# Shaping a nanobody against an Aliarcobacter receiver domain

The nanobody covers a mostly helical surface on a cyclic-phosphate processing receiver domain-containing protein from Aliarcobacter. One stretch of this surface mixes acidic and aliphatic side chains, while another presents aromatic rings. Every structure, contact and binding outcome described here is computed, and none is measured.

Target sequence: MKNKLYLDDVRKLPDDSYFLVRSYEEAVNHVKENGIPSFISFDHDLGLDENNQLAKTGFDFAKWLVEMDIDNIFLFPKNFSFYVHSSNSVGKENIHSYLTNYLKFKNTK

Starting nanobody: QVQLVESGGGLVQAGGSLRLSCAASGSISSDDIYGWYRQAPGKQRELVAAISSSGNAKYADSVKGRFTLSRDNAKNTVYLQMNSLKPEDTAVYYCNVLYRGQYWGQGTQVTVSS

Co-folded model of the target and the binder:
């Protein structure tokens, strides 16, 4: 039941079933330690990094997950699903389209 | 900015083979993930094969074992070898960088006759 990940730099968890990560790097490290969760809720905008430059985004994390799956390093579980909770409408659509199209491709017989 | 040129399509009988090429330029690099999509008449464009920056490839089940995707990083070119072609493979084939889905070339027509 901790197989649900919530990626957001500022928001509180919606409930206790989620593991919270606050950055791209924390999300990547979580996957490296635990594999790809069965559910991920994405924000897009993750603020600034330590050098006061734009941090890698939720879209960057989605792209990383797809590369890991193509390389067979970390695979999306069969029951994988996701939600994009971002208020950034462009970022939300980019993440949603990217993952939806990839998962459709992966699951096409 | 992004330039994608597909080539190698044509008319072929079922059971035949074709090799498609995709030359990419501009802001696309050897570090990008490339995909081959196809669009049959009246259907939505669908991803059928993807190749990572490491050169590993993944395929839709409908083409697995028949299609082989490869890349030549020195030429910034990807290739789709299509063997054992079936009439249901008839489509316009497009290549693209996966995360740059708003830039499409003209595609290359593949027609497989029965």
């Amino acid at each position: 039941m901790k197989n649900k990940l919530y990626l957001d730099d500022v928001r509180k968890l919606p409930d206790d079933s989620y593991f919270l990560v606050r950055s791209y790097e924390e999300a990547v490290n979580h996957v490296k330690e635990n594999g790809i969760p069965s559910f991920i809720s994405f924000d897009h905008d993750l603020g600034l990094d330590e050098n006061n430059q734009l941090a890698k985004t939720g879209f960057d994390f989605a792209k990383w997950l797809v590369e890991m799956d193509i390389d067979n390093i970390f695979l999306f579980p069969k029951n994988f699903s996701f939600y994009v909770h971002s208020s950034n409408s462009v970022g939300k659509e980019n993440i949603h389209s990217y993952l939806t199209n990839y998962l459709k491709f992966k699951n096409t017989k | 900015q992004v330039q994608l040129v597909e080539s190698g399509g044509g008319l072929v009988q079922a059971g035949g083979s074709l090799r498609l090429s995709c030359a990419a330029s501009g802001s696309i690099s050897s570090d990008d993930i490339y995909g081959w999509y196809r669009q049959a008449p009246g259907k939505q464009r669908e991803l059928v094969a993807a190749i990572s920056s490491s050169g590993n490839a993944k395929y839709a089940d409908s083409v697995k074992g028949r299609f082989t995707l490869s890349r030549d990083n020195a030429k910034n070119t990807v290739y789709l070898q299509m063997n054992s072609l079936k009439p249901e493979d008839t489509a316009v084939y497009y290549c693209n960088v996966l995360y740059r889905g708003q830039y499409w070339g003209q595609g290359t027509q593949v027609t497989v006759s029965s």

Numbering runs sequentially along each chain, without an antibody scheme. At the start, the binder's CDR2 hydrogen-bonds to target E67, D69, D71 and N72, its framework lies against target F105, and its CDR3 meets target Y98. Each round makes one or more swaps in the parent sequence, meaning the best design so far, and is compared with it.

## 1. Y99L

Predicted annotation for Y99L: affinity-neutral. In CDR3, the tyrosine rests against target Y98. Leucine keeps that contact and also reaches target F59 and K63, but the wider packing brings no evident advantage, and the swap is not kept.

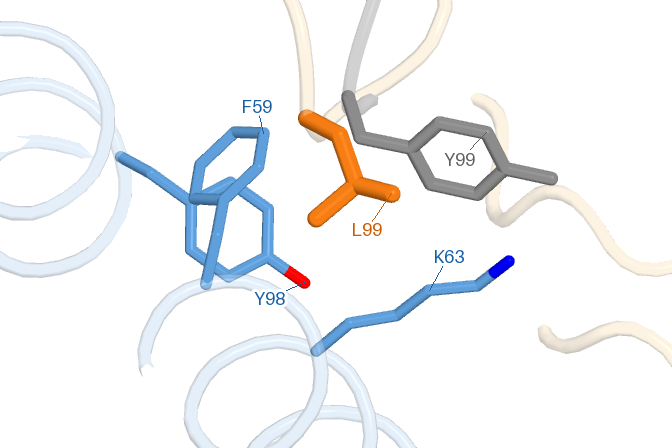
Y99L, with the old side chain in gray, the new one in orange, and target F59, K63 and Y98 in blue. Only one of the repeated predictions is pictured each time, with dashes for its possible hydrogen bonds; the text goes by what most predictions agree on, which may be fewer bonds.

## 2. Y99R

Put simply, Y99R is predicted to make this binder stick less tightly. Arginine gives up the packing against target Y98 and only grazes that ring and target F59. Since leucine is tolerated, this position probably prefers a hydrophobic side chain to a charged one. Binder Y99 stays.

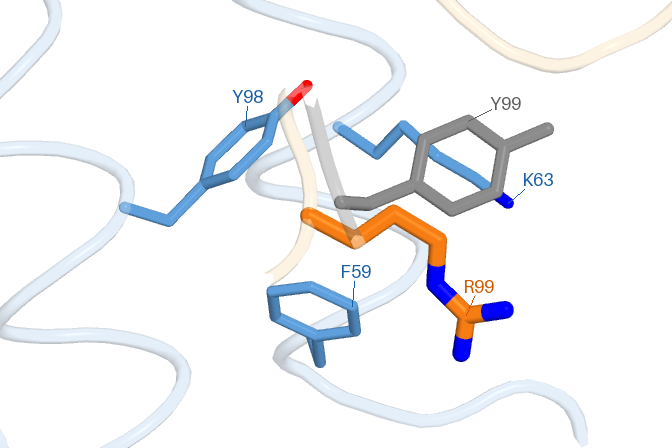
Y99R beside target F59, K63 and Y98.

## 3. I28V and A57Y

Under I28V and A57Y, the interface is expected to become stronger. Position 28 in CDR1 has no lasting target contact before or after, and position 57 in CDR2 loses its faint contact with target I70.

The binder shifts as a whole. Its Y34 now meets target V66 and Y98, and its Y37 meets target N101, while its I33 leaves target E67 and I70 and its K58 loses a hydrogen bond to the backbone of target D69. The benefit seems indirect, and this round does not separate the swaps. Both enter the parent sequence.

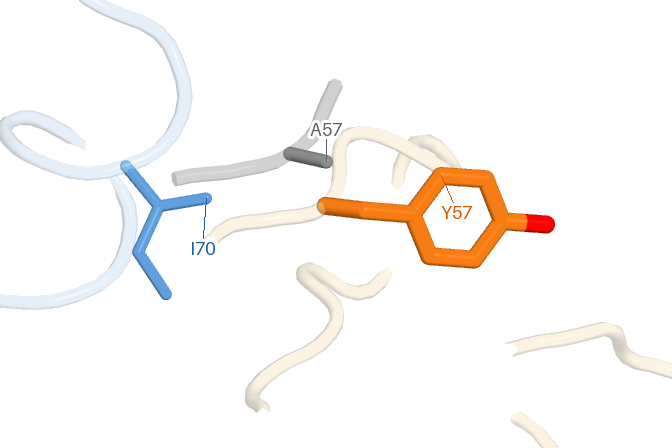
A57Y beside target I70.

## 4. I51P, N56R, K58E and L98I

Predicted annotation for I51P, N56R, K58E and L98I: strongly affinity-reducing. No reliable binding pose emerges. In the parent, binder N56 hydrogen-bonds to target D71, binder K58 lies against target I70 and F105, and binder L98 contacts target F59, K63 and Y98. Proline may distort the strand leading into CDR2, and glutamate may be repelled by the acidic surface. All four swaps are dropped.

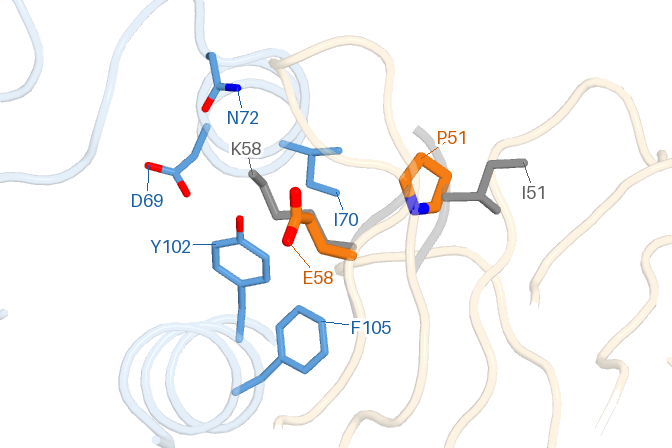
K58E and I51P laid onto the parent's pose, with target D69, I70, N72, Y102 and F105.

## 5. D31E, D32G, S54R and L98M

Put simply, D31E, D32G, S54R and L98M together give tighter predicted binding. In CDR1, residue 31 gains a hydrogen bond from its backbone to target K63, which residue 32 still only brushes. In CDR2, arginine replaces serine's hydrogen bond to target D71 with packing and a salt bridge. In CDR3, the longer, more flexible methionine keeps leucine's contacts and adds target A62.

Binder I33 also settles against target K63, V66 and E67, while binder Y34 leaves target V66 and Y98. Charge pairing and a closer hydrophobic fit may both help, but no single swap can be credited. All four are carried forward.

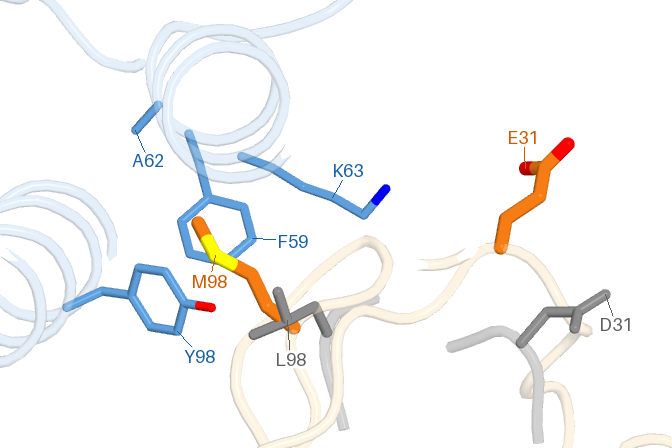
L98M and D31E with target F59, A62, K63 and Y98.

## 6. S53R and N56Q

Under S53R and N56Q, the modelled interface becomes much weaker, and the binder cannot be placed with confidence. In the parent, binder S53 hydrogen-bonds to target E67 through both backbone and side chain, and binder N56 bonds to target D71. Longer side chains may overshoot these close partners, even when their charge or polarity suits an acid. The parent sequence stands.

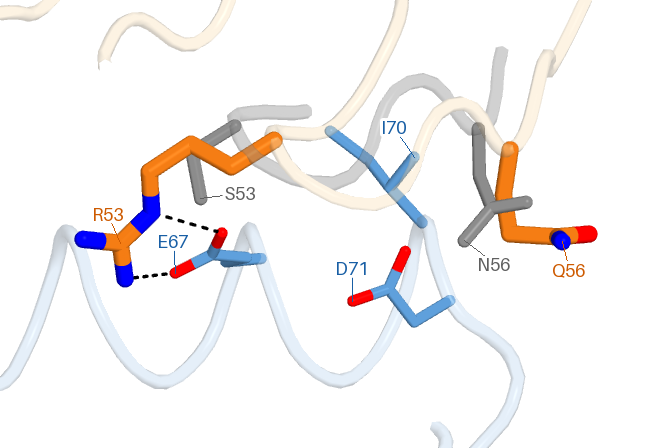
N56Q and S53R with target E67, I70 and D71.

## 7. K58T

Predicted annotation for K58T: affinity-neutral. The CDR2 lysine forms a salt bridge with target D69 and bonds to its backbone, but also sits near the like charge of target K106. Threonine sheds both the attraction and the repulsion, keeps the packing against target I70 and F105, and hydrogen-bonds to target K109. These changes plausibly cancel, and lysine stays.

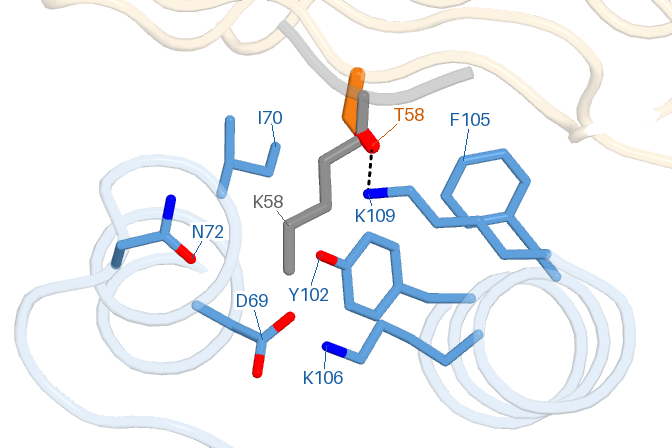
K58T with target D69, I70, F105, K106 and K109.

## 8. S52R, S53T, R54Y and R100I

Put simply, S52R, S53T, R54Y and R100I are expected to loosen binding greatly, and they leave no dependable pose. Binder R100 only skims target F59, whereas binder residues 52 to 54 hold target E67, I70 and D71. Crowding in CDR2 and loss of its salt bridge to target D71 are therefore the likelier causes. None of the swaps is kept.

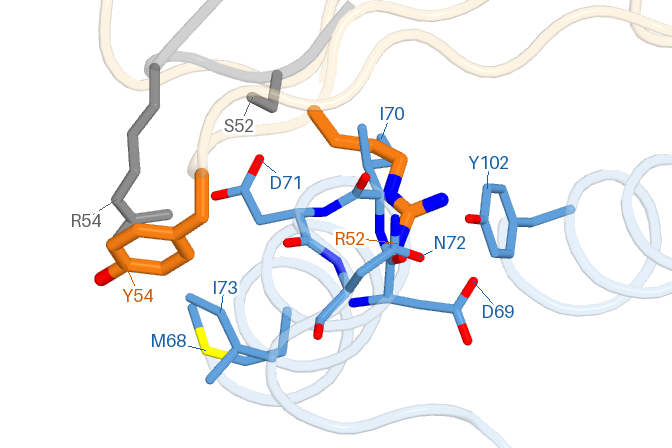
S52R and R54Y laid onto the parent's pose, with target D69, I70, D71 and I73.

## 9. S52K, N56Y, Y59F and Y99I

Under S52K, N56Y, Y59F and Y99I, the interface is predicted to become far weaker, with the binder's placement uncertain. Binder Y59 and Y99 make only marginal contact in the parent, but binder S52 and N56 both hydrogen-bond to target D71. Bulky replacements probably cannot fit around that carboxylate in the same way. The parent sequence is unchanged.

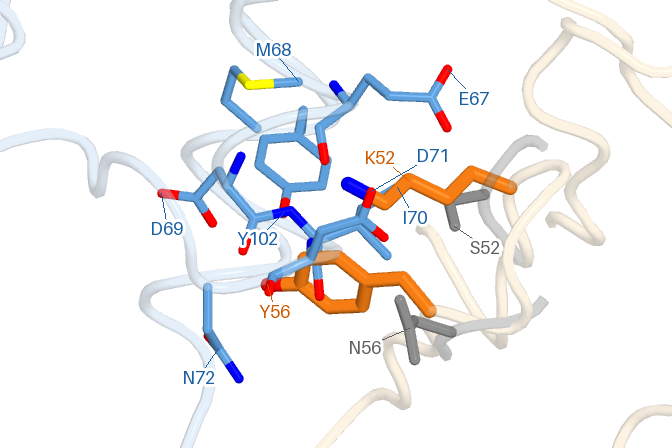
S52K and N56Y laid onto the parent's pose, with target E67, I70 and D71.

## 10. R54N, N56M, K58I and M98D

Predicted annotation for R54N, N56M, K58I and M98D: strongly affinity-reducing. No trustworthy pose is found. The CDR2 swaps remove the groups that bond to target D69 and D71, and aspartate brings a charge to the site where methionine lies among target F59, A62, K63 and Y98. Either change could be costly, and the set is discarded.

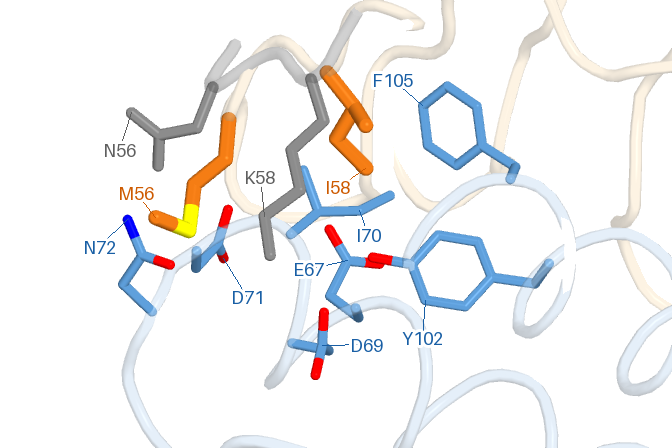
K58I and N56M laid onto the parent's pose, with target D69, I70, D71 and F105.

## 11. K58N

Put simply, K58N makes the modelled binder stick less tightly. Asparagine retains contact with target F105 but loses target D69 and I70. Threonine also gives up target D69, without penalty, so the difference may lie in its packing against target I70 or its bond to target K109. Binder K58 remains.

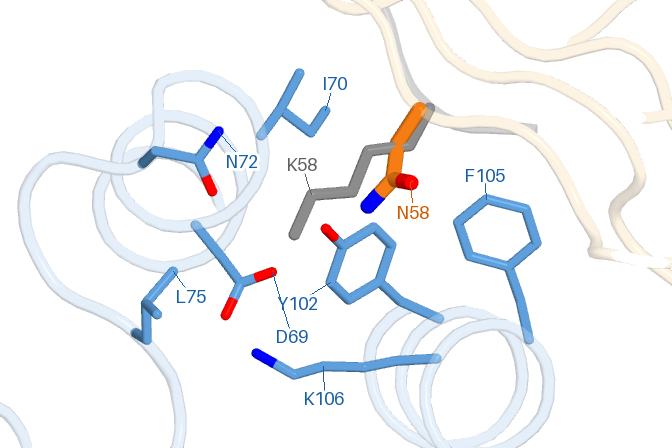
K58N with target D69, I70, F105 and K106.

## 12. S52G and S53D

Under S52G and S53D, the interface is expected to weaken greatly, and no convincing pose remains. Glycine removes the side chain that sits by target I70 and D71, while aspartate puts a negative charge beside target E67. Lost hydrogen bonding and repulsion are both plausible causes. Neither swap is kept.

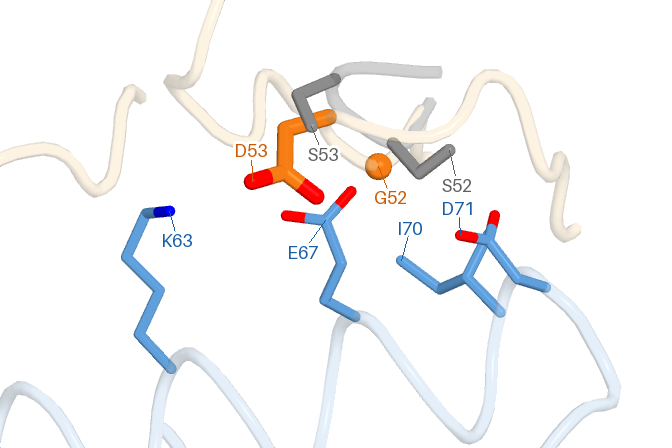
S53D and S52G laid onto the parent's pose, with target K63, E67, I70 and D71.

## 13. N96I and M98D

Predicted annotation for N96I and M98D: strongly affinity-reducing. With these CDR3 swaps, the binder has no well-defined position. Its N96 only grazes target Y98 in the parent, so suspicion falls more on the aspartate, which is short and costly to strip of water against target F59, A62 and Y98. An effect of N96I on loop shape is also possible. Both are dropped.

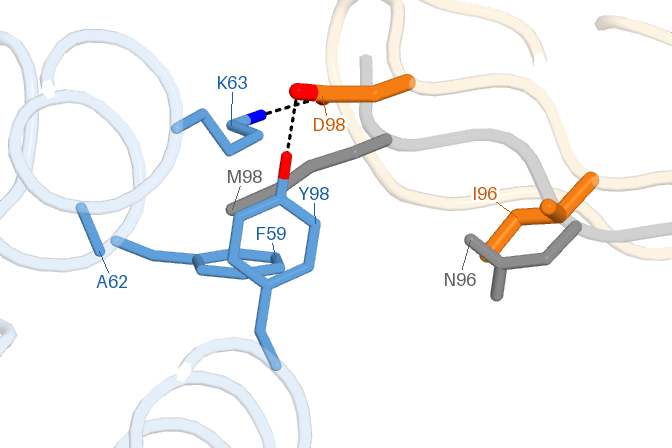
M98D and N96I with target F59, A62, K63 and Y98.

## 14. K58Y and M98E

Put simply, K58Y and M98E make predicted binding much looser, with no reliable pose. Tyrosine cannot replace lysine's salt bridge to target D69. Glutamate has nearly methionine's reach, but its charge probably suits the largely hydrophobic patch around target F59 and Y98 poorly. The two effects cannot be separated, and the parent sequence stands.

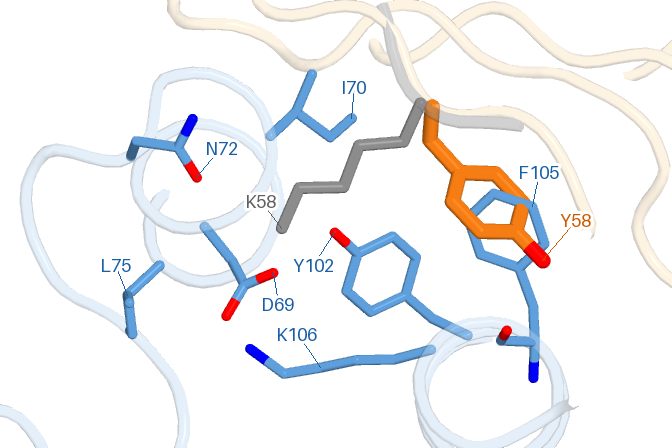
K58Y laid onto the parent's pose, with target D69, I70, F105 and K106.

## 15. Y57A

Under Y57A, the interface is predicted to become stronger. Both tyrosine and alanine make only glancing contact with target I70, so the contacts do not explain the gain. The swap restores the starting CDR2 residue, suggesting that tyrosine may not be the helpful part of round 3, although the surrounding sequence now differs. Alanine enters the parent sequence.

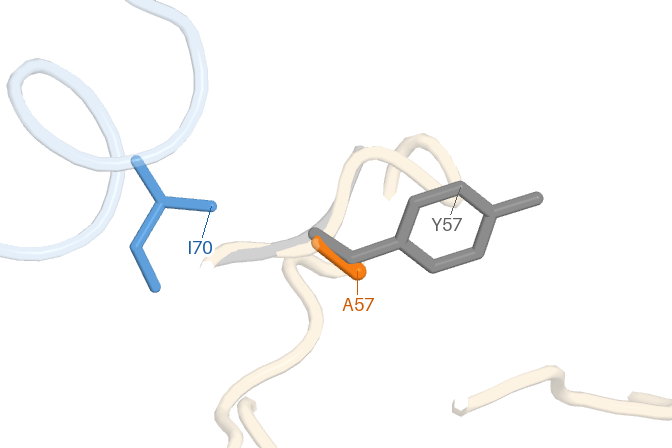
Y57A beside target I70.

## 16. G101D

Predicted annotation for G101D: affinity-neutral. The CDR3 glycine lightly brushes target F59, whereas aspartate hydrogen-bonds to target N94. The new bond may do little more than replace bonds to water, and the swap is not kept.

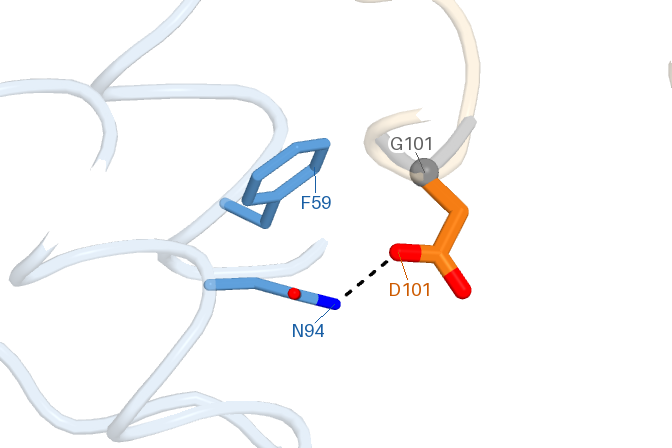
G101D with target F59 and N94.

## 17. I33A and S52N

Put simply, I33A and S52N are predicted to make the binder stick far less tightly. In CDR1, isoleucine packs against target K63, V66 and E67, whereas alanine loses V66 and scarcely reaches the others. Asparagine keeps serine's partners and adds a hydrogen bond to the backbone of target E67.

Elsewhere, binder R54 and N56 lose their packing against target D71, and binder M98 leaves target A62. The added bond apparently cannot repay the looser fit. Both swaps are dropped.

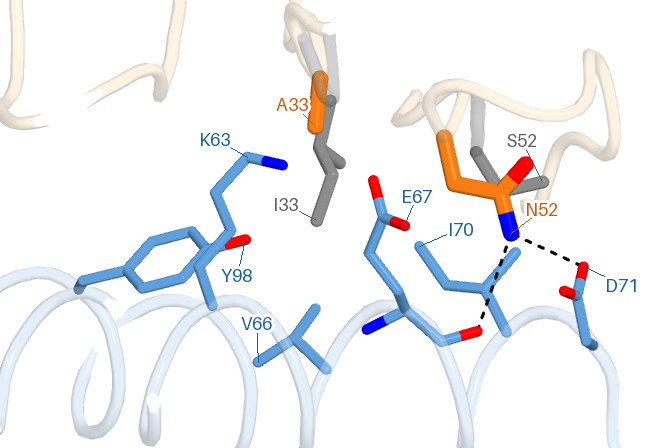
S52N and I33A with target K63, V66, E67, I70 and D71.

## 18. I33L and S52H

Under I33L and S52H, the computed interface becomes much weaker. Leucine keeps target K63 and V66 but trades target E67 for Y98. Histidine retains serine's contacts and also presses against target D71, while binder S53 loses its hydrogen bonds to target E67 and binder R54 its packing against target D71. The larger ring, the altered branching at position 33, or both may displace CDR2. The parent sequence stays.

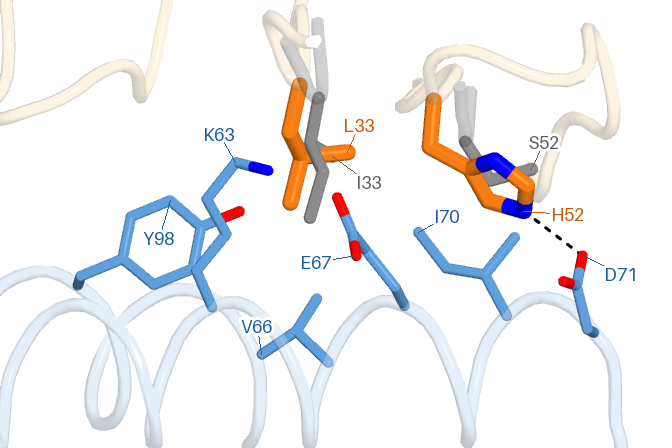
I33L and S52H with target K63, V66, E67, I70, D71 and Y98.

## 19. R54K

Predicted annotation for R54K: affinity-neutral. In this parent, arginine packs against target D71 without the earlier salt bridge, and lysine only skims target E67, D71 and I73. Binder N56 also loses its packing against target D71, and binder Q44 its hydrogen bond to target K104. These contacts appear to matter little, but with no gain, arginine stays.

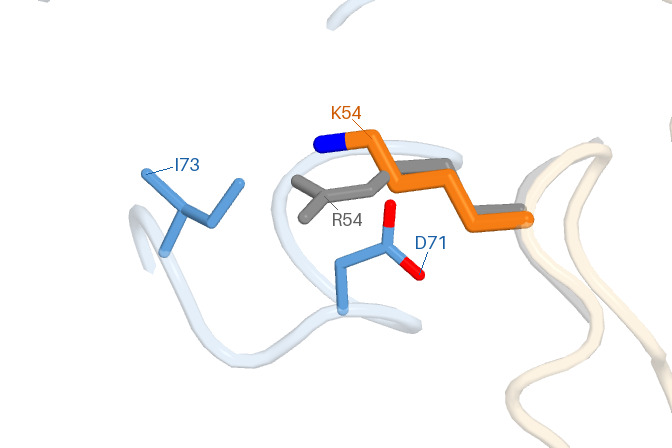
R54K with target D71 and I73.

## The resulting design

The best design is the parent sequence set in round 15, which differs from the start by I28V, D31E, D32G, S54R and L98M. It is predicted to bind far better than the starting nanobody, and its interface is modelled with confidence.

Final nanobody: QVQLVESGGGLVQAGGSLRLSCAASGSVSSEGIYGWYRQAPGKQRELVAAISSRGNAKYADSVKGRFTLSRDNAKNTVYLQMNSLKPEDTAVYYCNVMYRGQYWGQGTQVTVSS

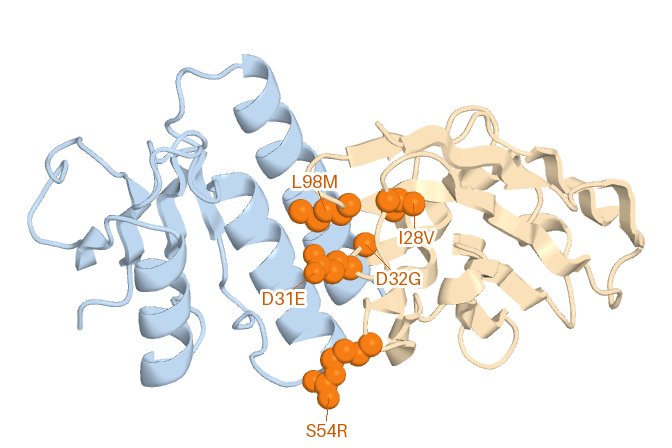
The final complex, with the target in pale blue, the binder in pale orange and the side chains that differ from the start as orange spheres.

## What this target wants from a binder

The predictions favor small hydrogen-bonding side chains against target E67 and D71, supplied here by binder S52, S53 and N56. Every variant that alters one of them fares far worse, although each carries other swaps too. Binder position 54 accepts arginine or lysine, but opposite charge alone does not seem to justify a long side chain at 52, 53 or 56.

They also favor well-fitted hydrophobic side chains: isoleucine at binder position 33 against target K63, V66 and E67, and methionine at 98 against target F59, A62, K63 and Y98. In the starting design, position 99 accepts tyrosine or leucine more readily than arginine. Around target F105, the binder's framework residues L47 and A60 are joined by position 58, where lysine or threonine also reaches target I70 and is preferred to asparagine.

The changes to avoid, judged mostly from combined swaps, are acids at binder position 98, a shortened side chain at 33, and added bulk or negative charge in the tight part of CDR2. An extra contact is not enough to improve predicted binding, especially when neighbouring residues lose theirs.